Reading the mutants of a nanobody designed against a DUF3768 protein

The target was a DUF3768 domain-containing protein from Alphaproteobacteria, or possibly just one domain of it. The binder was a 112-residue nanobody. The structures and effects described here came from a predictive model rather than experiments, so real binding may differ.

Target sequence: MLTTVPDVDRTRALNDILRRSLSGGLLMLTAGVIALGRERQQTILDAIAVYDDFTPDNDPRGEHDFGALEVAGERVFFKIDYYDRAMTGHSPDPADSSITTRMLTVMLAGEY

Starting nanobody: EVQLVESGGGLVQAGGSLRLSCVASGIGASTYNMAWYRQPPGNERDWVATITVLNTAYADSVKGRFTVSRDNAKNTLYLQMNSLEPEDTATYYCWDFNNKIWGQGTLVTVSS

Modelled complex:
């Protein structure tokens, strides 16, 4: 049985790039976030870009792949999912951007 | 319930073009977070393109030749396919990430 050790530092770095700059992956806004309108959407995205409230309790794997914040009058969650290149299942290695499609989803708390 | 109906498939010569449509209908229908997949004869379903609120992504095999777009007012997703090749022959399906539903598919046949 082969076991691989996840490269958490690399996975976190790729997630931070996507969160901060919206590059290296796809951005999906849920219906509730879309309904808020472009100005509040941008306020939410700006707040997510500078979000730094990752703690051992809320980010136990250190991947920076989930967060919750109060912004634009809403409680907002974001998450990053790792898909294989075919978008049919989980990536075989989230630390390898060449075989991973990274998707950042931004949602209202009531949509989670 | 949401339904997705693809259309626009047919027989086309290599080097030609087709435009596929996917109309989303029913309560809760939207085209904000959608994808195109294709299933070549006798093969598994392959990812083709994804469109979200802010960005798009394409499989390497279609990049530069295919363009995904949408008209949210008509709840319609499009796939413009240019420079078609025989290996593009497949049944093309649309997928709705929010409602987790597939369309019935539209057949594209590219002859040499």

The site centered on a hydrophobic strand of the target, L26, L27, M28 and L29, with the loop residue G25 just before it. Around this lay the helix residues I34 and L45, the strand residues Y83, T101 and M103, and a loop running from R85 to T88. Numbering is sequential along each chain, not an antibody scheme.

In the starting model, the nanobody's CDR1 and CDR2 lay along that strand and reached the target's I34. CDR3 met the target's methionines, while framework residues Y37, W47 and D60 held the target's R85 loop. Each mutant was compared with the parent, meaning the best design up to that point.

T56→S in CDR2 got a predicted call of no real difference. The threonine had only grazed the target's L26, and serine did the same. The methyl group that distinguishes them was probably doing little at the interface, and the parent kept T56.

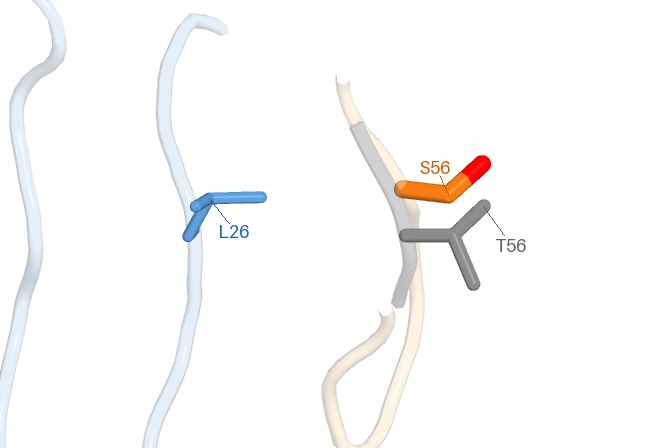
T56→S beside the target's L26, with the old side chain gray, the new one orange and target residues blue. Only one of the repeated predictions is pictured each time, with dashes for its possible hydrogen bonds; the text follows the consensus of the predictions, so the two can differ.

With N55→L in CDR2, predicted affinity decreased relative to the parent. The asparagine had hydrogen-bonded to the backbone of the target's G25 while resting against L26. Leucine is similar in size but has no polar group to make that bond, a plausible reason for the drop. The mutant could not be placed reliably on the target, so its contacts were unknown.

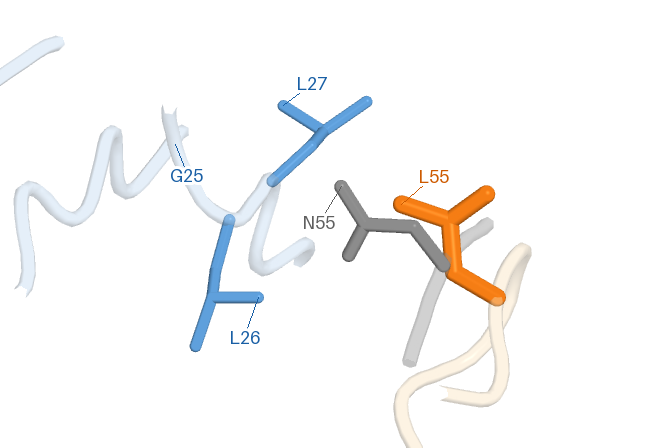
N55→L with the target's G25, L26 and L27.

Predicted binding after N33→M in CDR1 deteriorated sharply. N33 had lain against the target's M28 and hydrogen-bonded to the backbone of L29. Methionine might look like a good match for such greasy neighbors, but a strand also exposes polar backbone groups, which an amide satisfies far better. That reading was an inference, since the model gave no trustworthy complex.

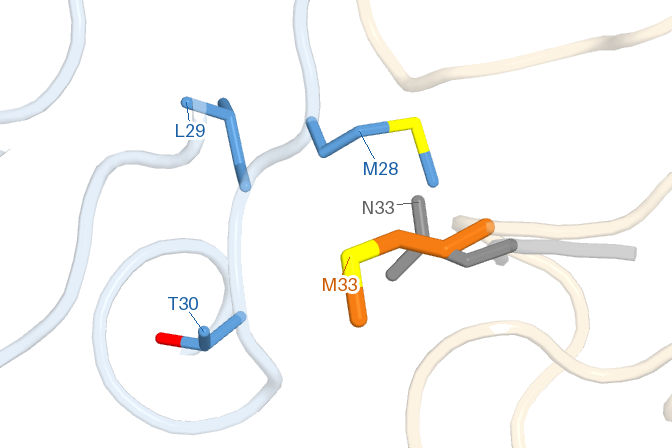
N33→M with the target's M28, L29 and T30.

It seemed that A57→K in CDR2 was inconsequential for predicted binding. Alanine had sat against the target's L26, and the longer lysine kept that contact while reaching T101. Meanwhile the nanobody's N55 lost its hydrogen bond to the target's G25. The gain and loss may have canceled, and the parent stayed as it was.

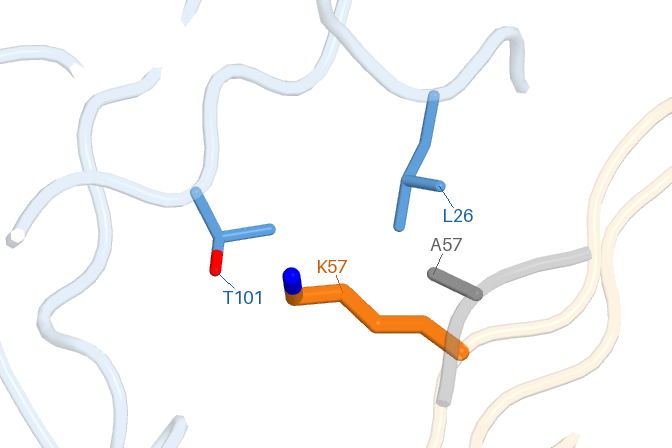
A57→K with the target's L26 and T101.

For A57→S, the predicted call was far worse. Serine added only a hydroxyl to the methyl that touched the target's L26, yet the mutant had no dependable binding pose. A polar group so near a leucine could be costly, whereas lysine carries its charge at the end of a hydrocarbon chain. No contacts were available to check that idea.

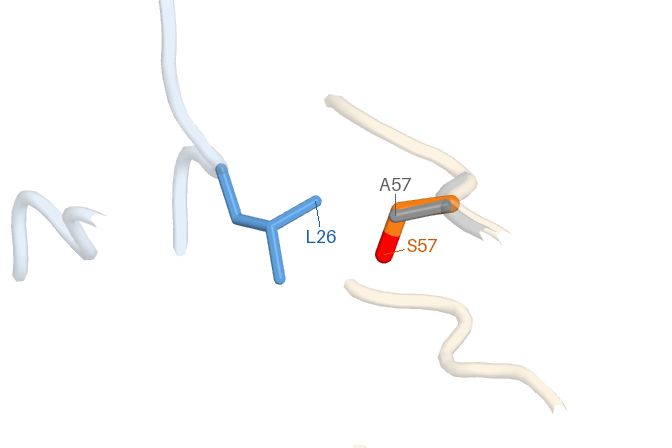
A57→S laid onto the earlier design's pose, next to the target's L26.

The F97→W mutant, in CDR3, had higher predicted affinity than the parent. Phenylalanine had nestled among the target's M28, M87 and M103. Tryptophan kept those contacts and extended to Y83. Flexible methionines mold well around aromatic rings, and the larger ring system probably filled this patch more completely. This mutant became the parent.

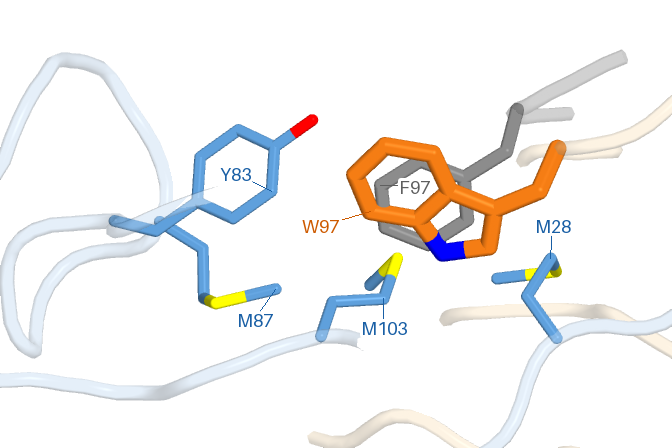
F97→W among the target's M28, Y83, M87 and M103.

Modelled binding after A57→G improved greatly. Glycine only brushed the target's L26, so the explanation probably lay elsewhere. The nanobody's Y37 gained packing against the target's M87, its L54 against L29 and its N55 against L27, although V53 lost touch with L29. Removing the methyl, or freeing the backbone, may have let the neighbors settle better. G57 joined W97 in the parent.

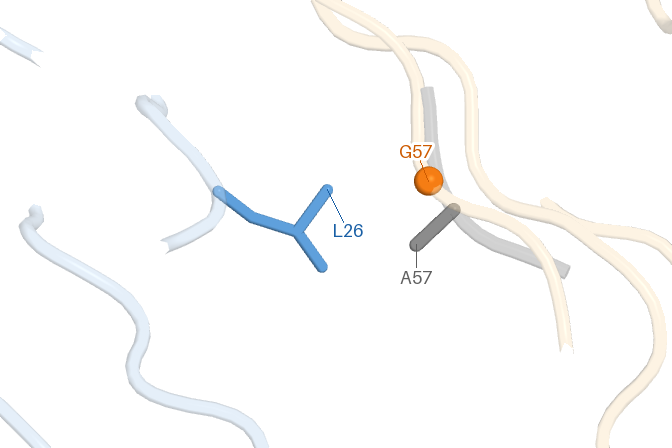
A57→G beside the target's L26.

In that parent, L54→F in CDR2 appeared highly unfavorable to predicted binding. Leucine had fitted against the target's L27, L29 and L45. Phenylalanine kept L27 and L45 but traded L29 for L22, and the nanobody's N55 stopped packing against L27. The rigid ring seemed to suit this leucine cluster less well than a compact, branched side chain, despite being hydrophobic.

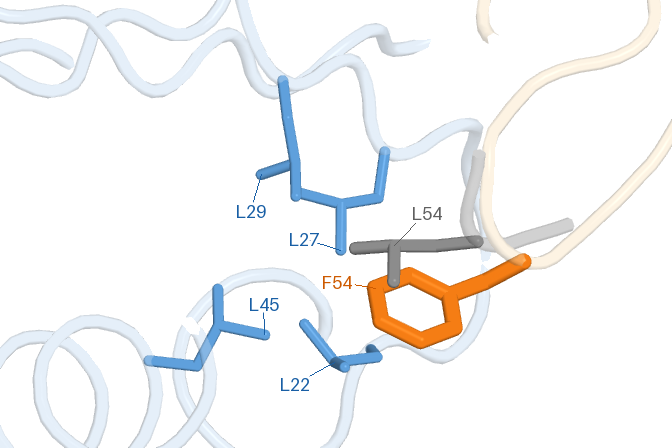
L54→F with the target's L22, L27, L29 and L45.

G57→D drew a predicted call of much worse. Where glycine had skimmed the target's L26, aspartate formed a salt bridge with R85, but the nanobody's W47 lost its contact with the target's A86. An exposed salt bridge often earns little, because both charges must shed water, and this one may have come at the cost of the fit nearby.

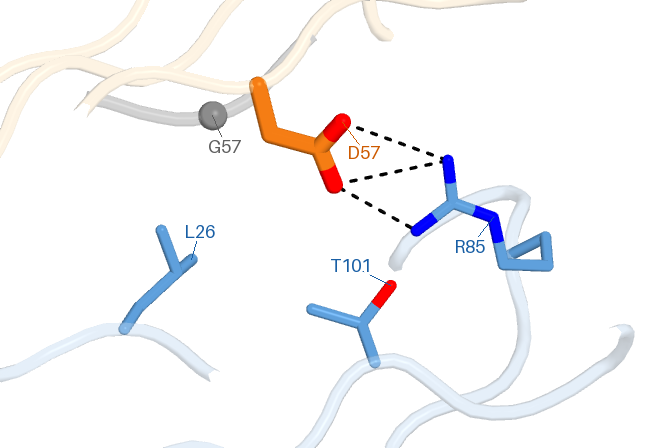
G57→D with the target's L26, R85 and T101.

With Y32→K in CDR1, expected affinity fell far below the parent's. The tyrosine had leaned on I34 in the target's helix, which lysine hardly reached. A thin, charged chain was probably a poor substitute for a broad ring over that hydrophobic residue.

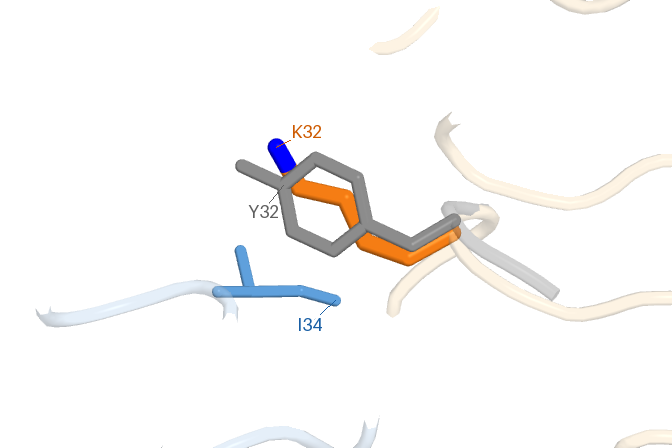
Y32→K beside the target's I34.

Predicted binding after T50→V in CDR2 deteriorated badly. Valine has nearly the shape of threonine and still touched the target's L26, but the nanobody's N55 lost its packing against the target's L26 and L27. The hydroxyl may have helped hold CDR2 in shape, although the contacts at position 50 itself did not explain so large a drop.

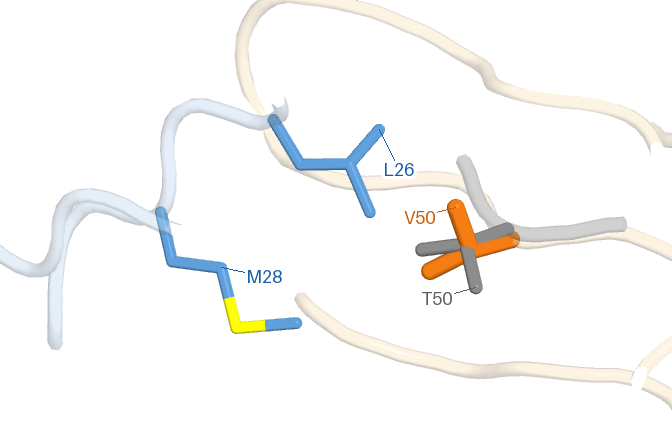
T50→V with the target's L26 and M28.

The model suggested that W97→M was very unfavorable to binding. Tryptophan had spanned the target's M28, Y83, M87 and M103, whereas the methionine mutant yielded no reliable arrangement. Taken with the earlier phenylalanine, this implied that the patch preferred a broad aromatic surface and that hydrophobicity alone was not enough.

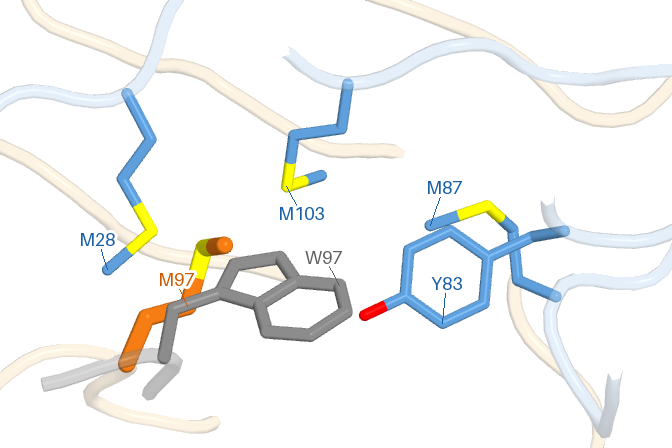
W97→M with the target's M28, Y83, M87 and M103.

For Y32→R, the predicted call was far worse. Arginine did maintain tyrosine's contact with the target's I34, though the nanobody's T52 came away from the target's M28. With both lysine and arginine faring poorly, merely reaching I34 seemed insufficient, and an uncharged ring looked the better partner.

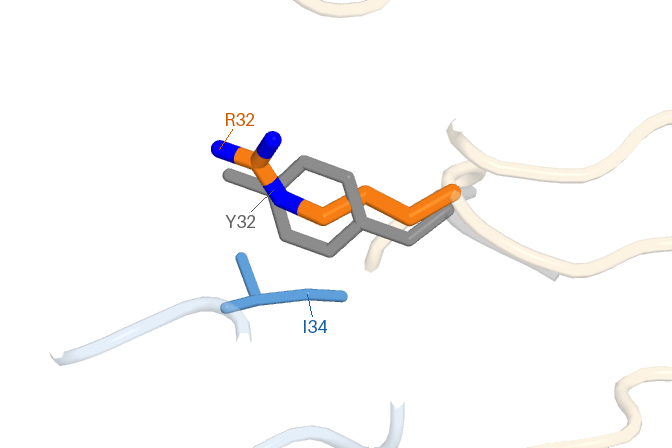
Y32→R beside the target's I34.

The G57→R mutant had much lower predicted affinity than the parent. Unlike glycine, arginine pressed against the target's L26 and T101 and hydrogen-bonded to T101, and the nanobody's V53 regained the target's L29. However, the nanobody's T52 lost M28, its L54 lost L29, and its N55 lost the bond to G25, as it had with lysine at 57. The new contacts apparently did not repay the disturbance along the target's strand.

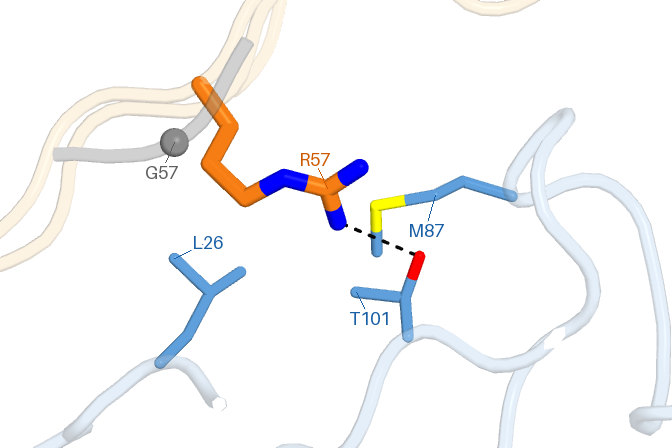
G57→R with the target's L26, M87 and T101.

Computed binding after T52→V in CDR2 deteriorated steeply. Threonine had hydrogen-bonded to the backbone of the target's L27 and touched L27 and M28. Valine retained only the packing against L27, and the nanobody's L54 slipped off the target's L29. Since the side chains are so alike in shape, the missing hydroxyl was the likely cause.

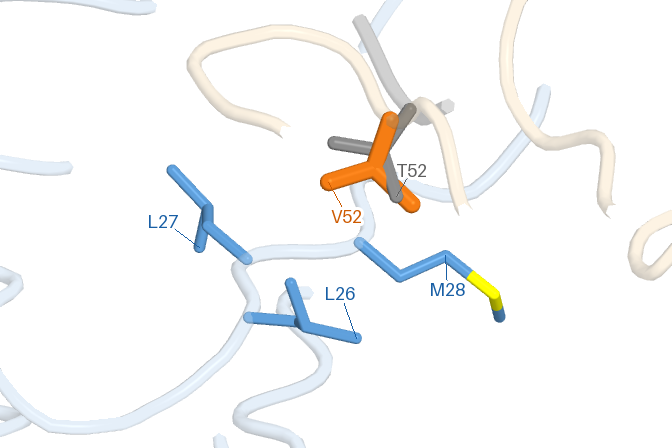
T52→V with the target's L26, L27 and M28.

It seemed that N55→M was strongly unfavorable to predicted binding. In this parent, N55 hydrogen-bonded to the backbone at the target's G25 and L27 and lay against L26 and L27. Methionine preserved the packing but not the bonds, and the nanobody's T52 lost the target's M28. This pointed to the amide as the valuable part.

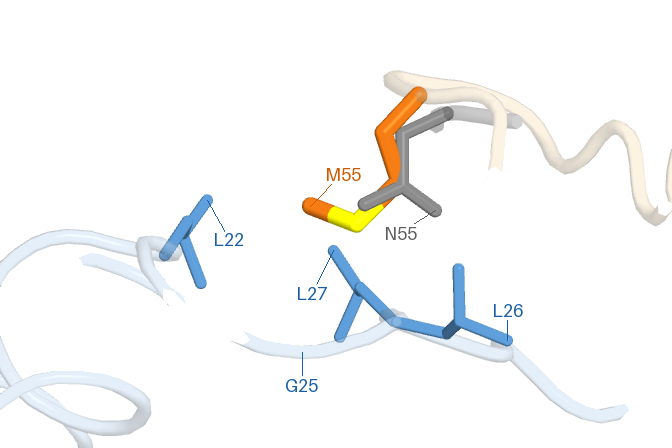
N55→M with the target's L22, G25, L26 and L27.

N55→G got a predicted call of much worse. Glycine removed the side chain that had bonded to the target's G25 and L27, and the model could not settle on a convincing complex. Leucine, methionine and glycine differ widely in size but all lack the amide, which made lost hydrogen bonding the simplest shared explanation.

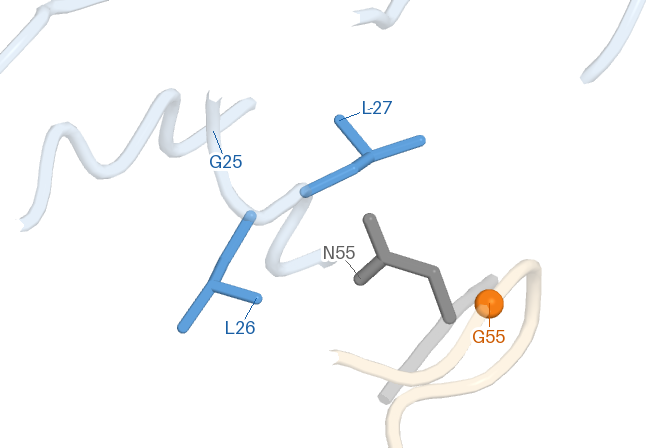
N55→G with the target's G25, L26 and L27.

With N98→D in CDR3, predicted affinity increased relative to the parent. The asparagine had only glanced off the target's A31, and aspartate made no consistent contact with the target. The contacts therefore did not explain the gain, though an effect on overall charge or loop shape was possible. D98 was carried into the parent.

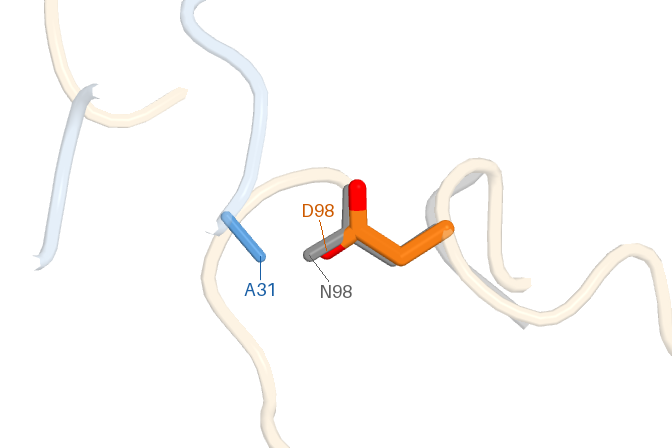
N98→D near the target's A31.

Predicted binding after L54→K deteriorated greatly. Lysine still touched the target's L27 and L29, as leucine had, but it brought a charge to a hydrophobic cluster. The nanobody's N55 also lost its packing against the target's L27, just as with phenylalanine at 54. Leucine's shape may thus have mattered partly for positioning its neighbor, and it stayed.

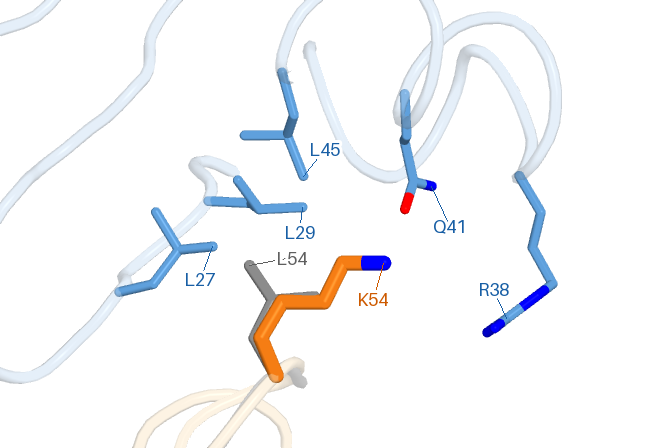
L54→K with the target's L27, L29, R38, Q41 and L45.

The best design overall carried A57→G, F97→W and N98→D. It was predicted to bind far better than the starting nanobody, and its interface was modelled with confidence.

Final nanobody: EVQLVESGGGLVQAGGSLRLSCVASGIGASTYNMAWYRQPPGNERDWVATITVLNTGYADSVKGRFTVSRDNAKNTLYLQMNSLEPEDTATYYCWDWDNKIWGQGTLVTVSS

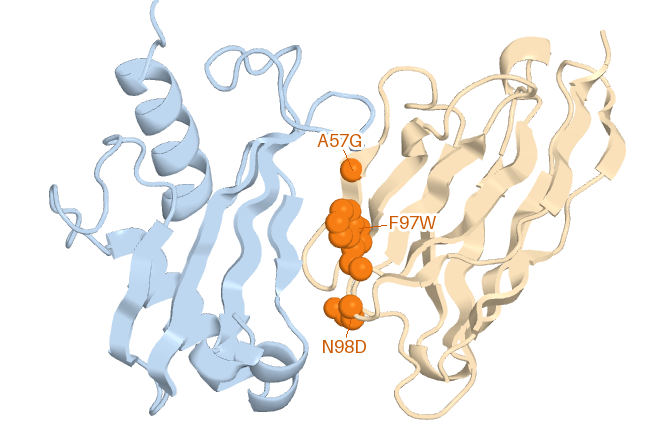
The whole final complex, with the target pale blue, the nanobody pale orange and the side chains that differ from the start as orange spheres.

Above all, the predictions favored a binder that satisfied the backbone of the target's hydrophobic strand with small polar side chains. The nanobody's N33 bonded to the target's L29, its T52 to L27, and its N55 to G25 and L27. Every nonpolar replacement tried at those positions did worse, and the nanobody's T50 likewise did better than valine.

Around those bonds, the predictions favored well-fitted hydrophobic groups on the nanobody: tryptophan at 97 for the target's methionines and Y83, tyrosine at 32 for I34, and leucine at 54 for L27 and L29. Glycine was best at 57, aspartate was preferred at 98 for unclear reasons, and 56 tolerated serine. The nanobody's V53 also met the target's L29 and I34, and its Y37, W47 and D60 held the target's R85 loop, but none of these was varied.

The changes to avoid in the nanobody, going by the predictions, were positive charges at 32 or 54, a bulky ring at 54, loss of the aromatic ring at 97, and any side chain at 57 that gained a contact of its own while unsettling its neighbors.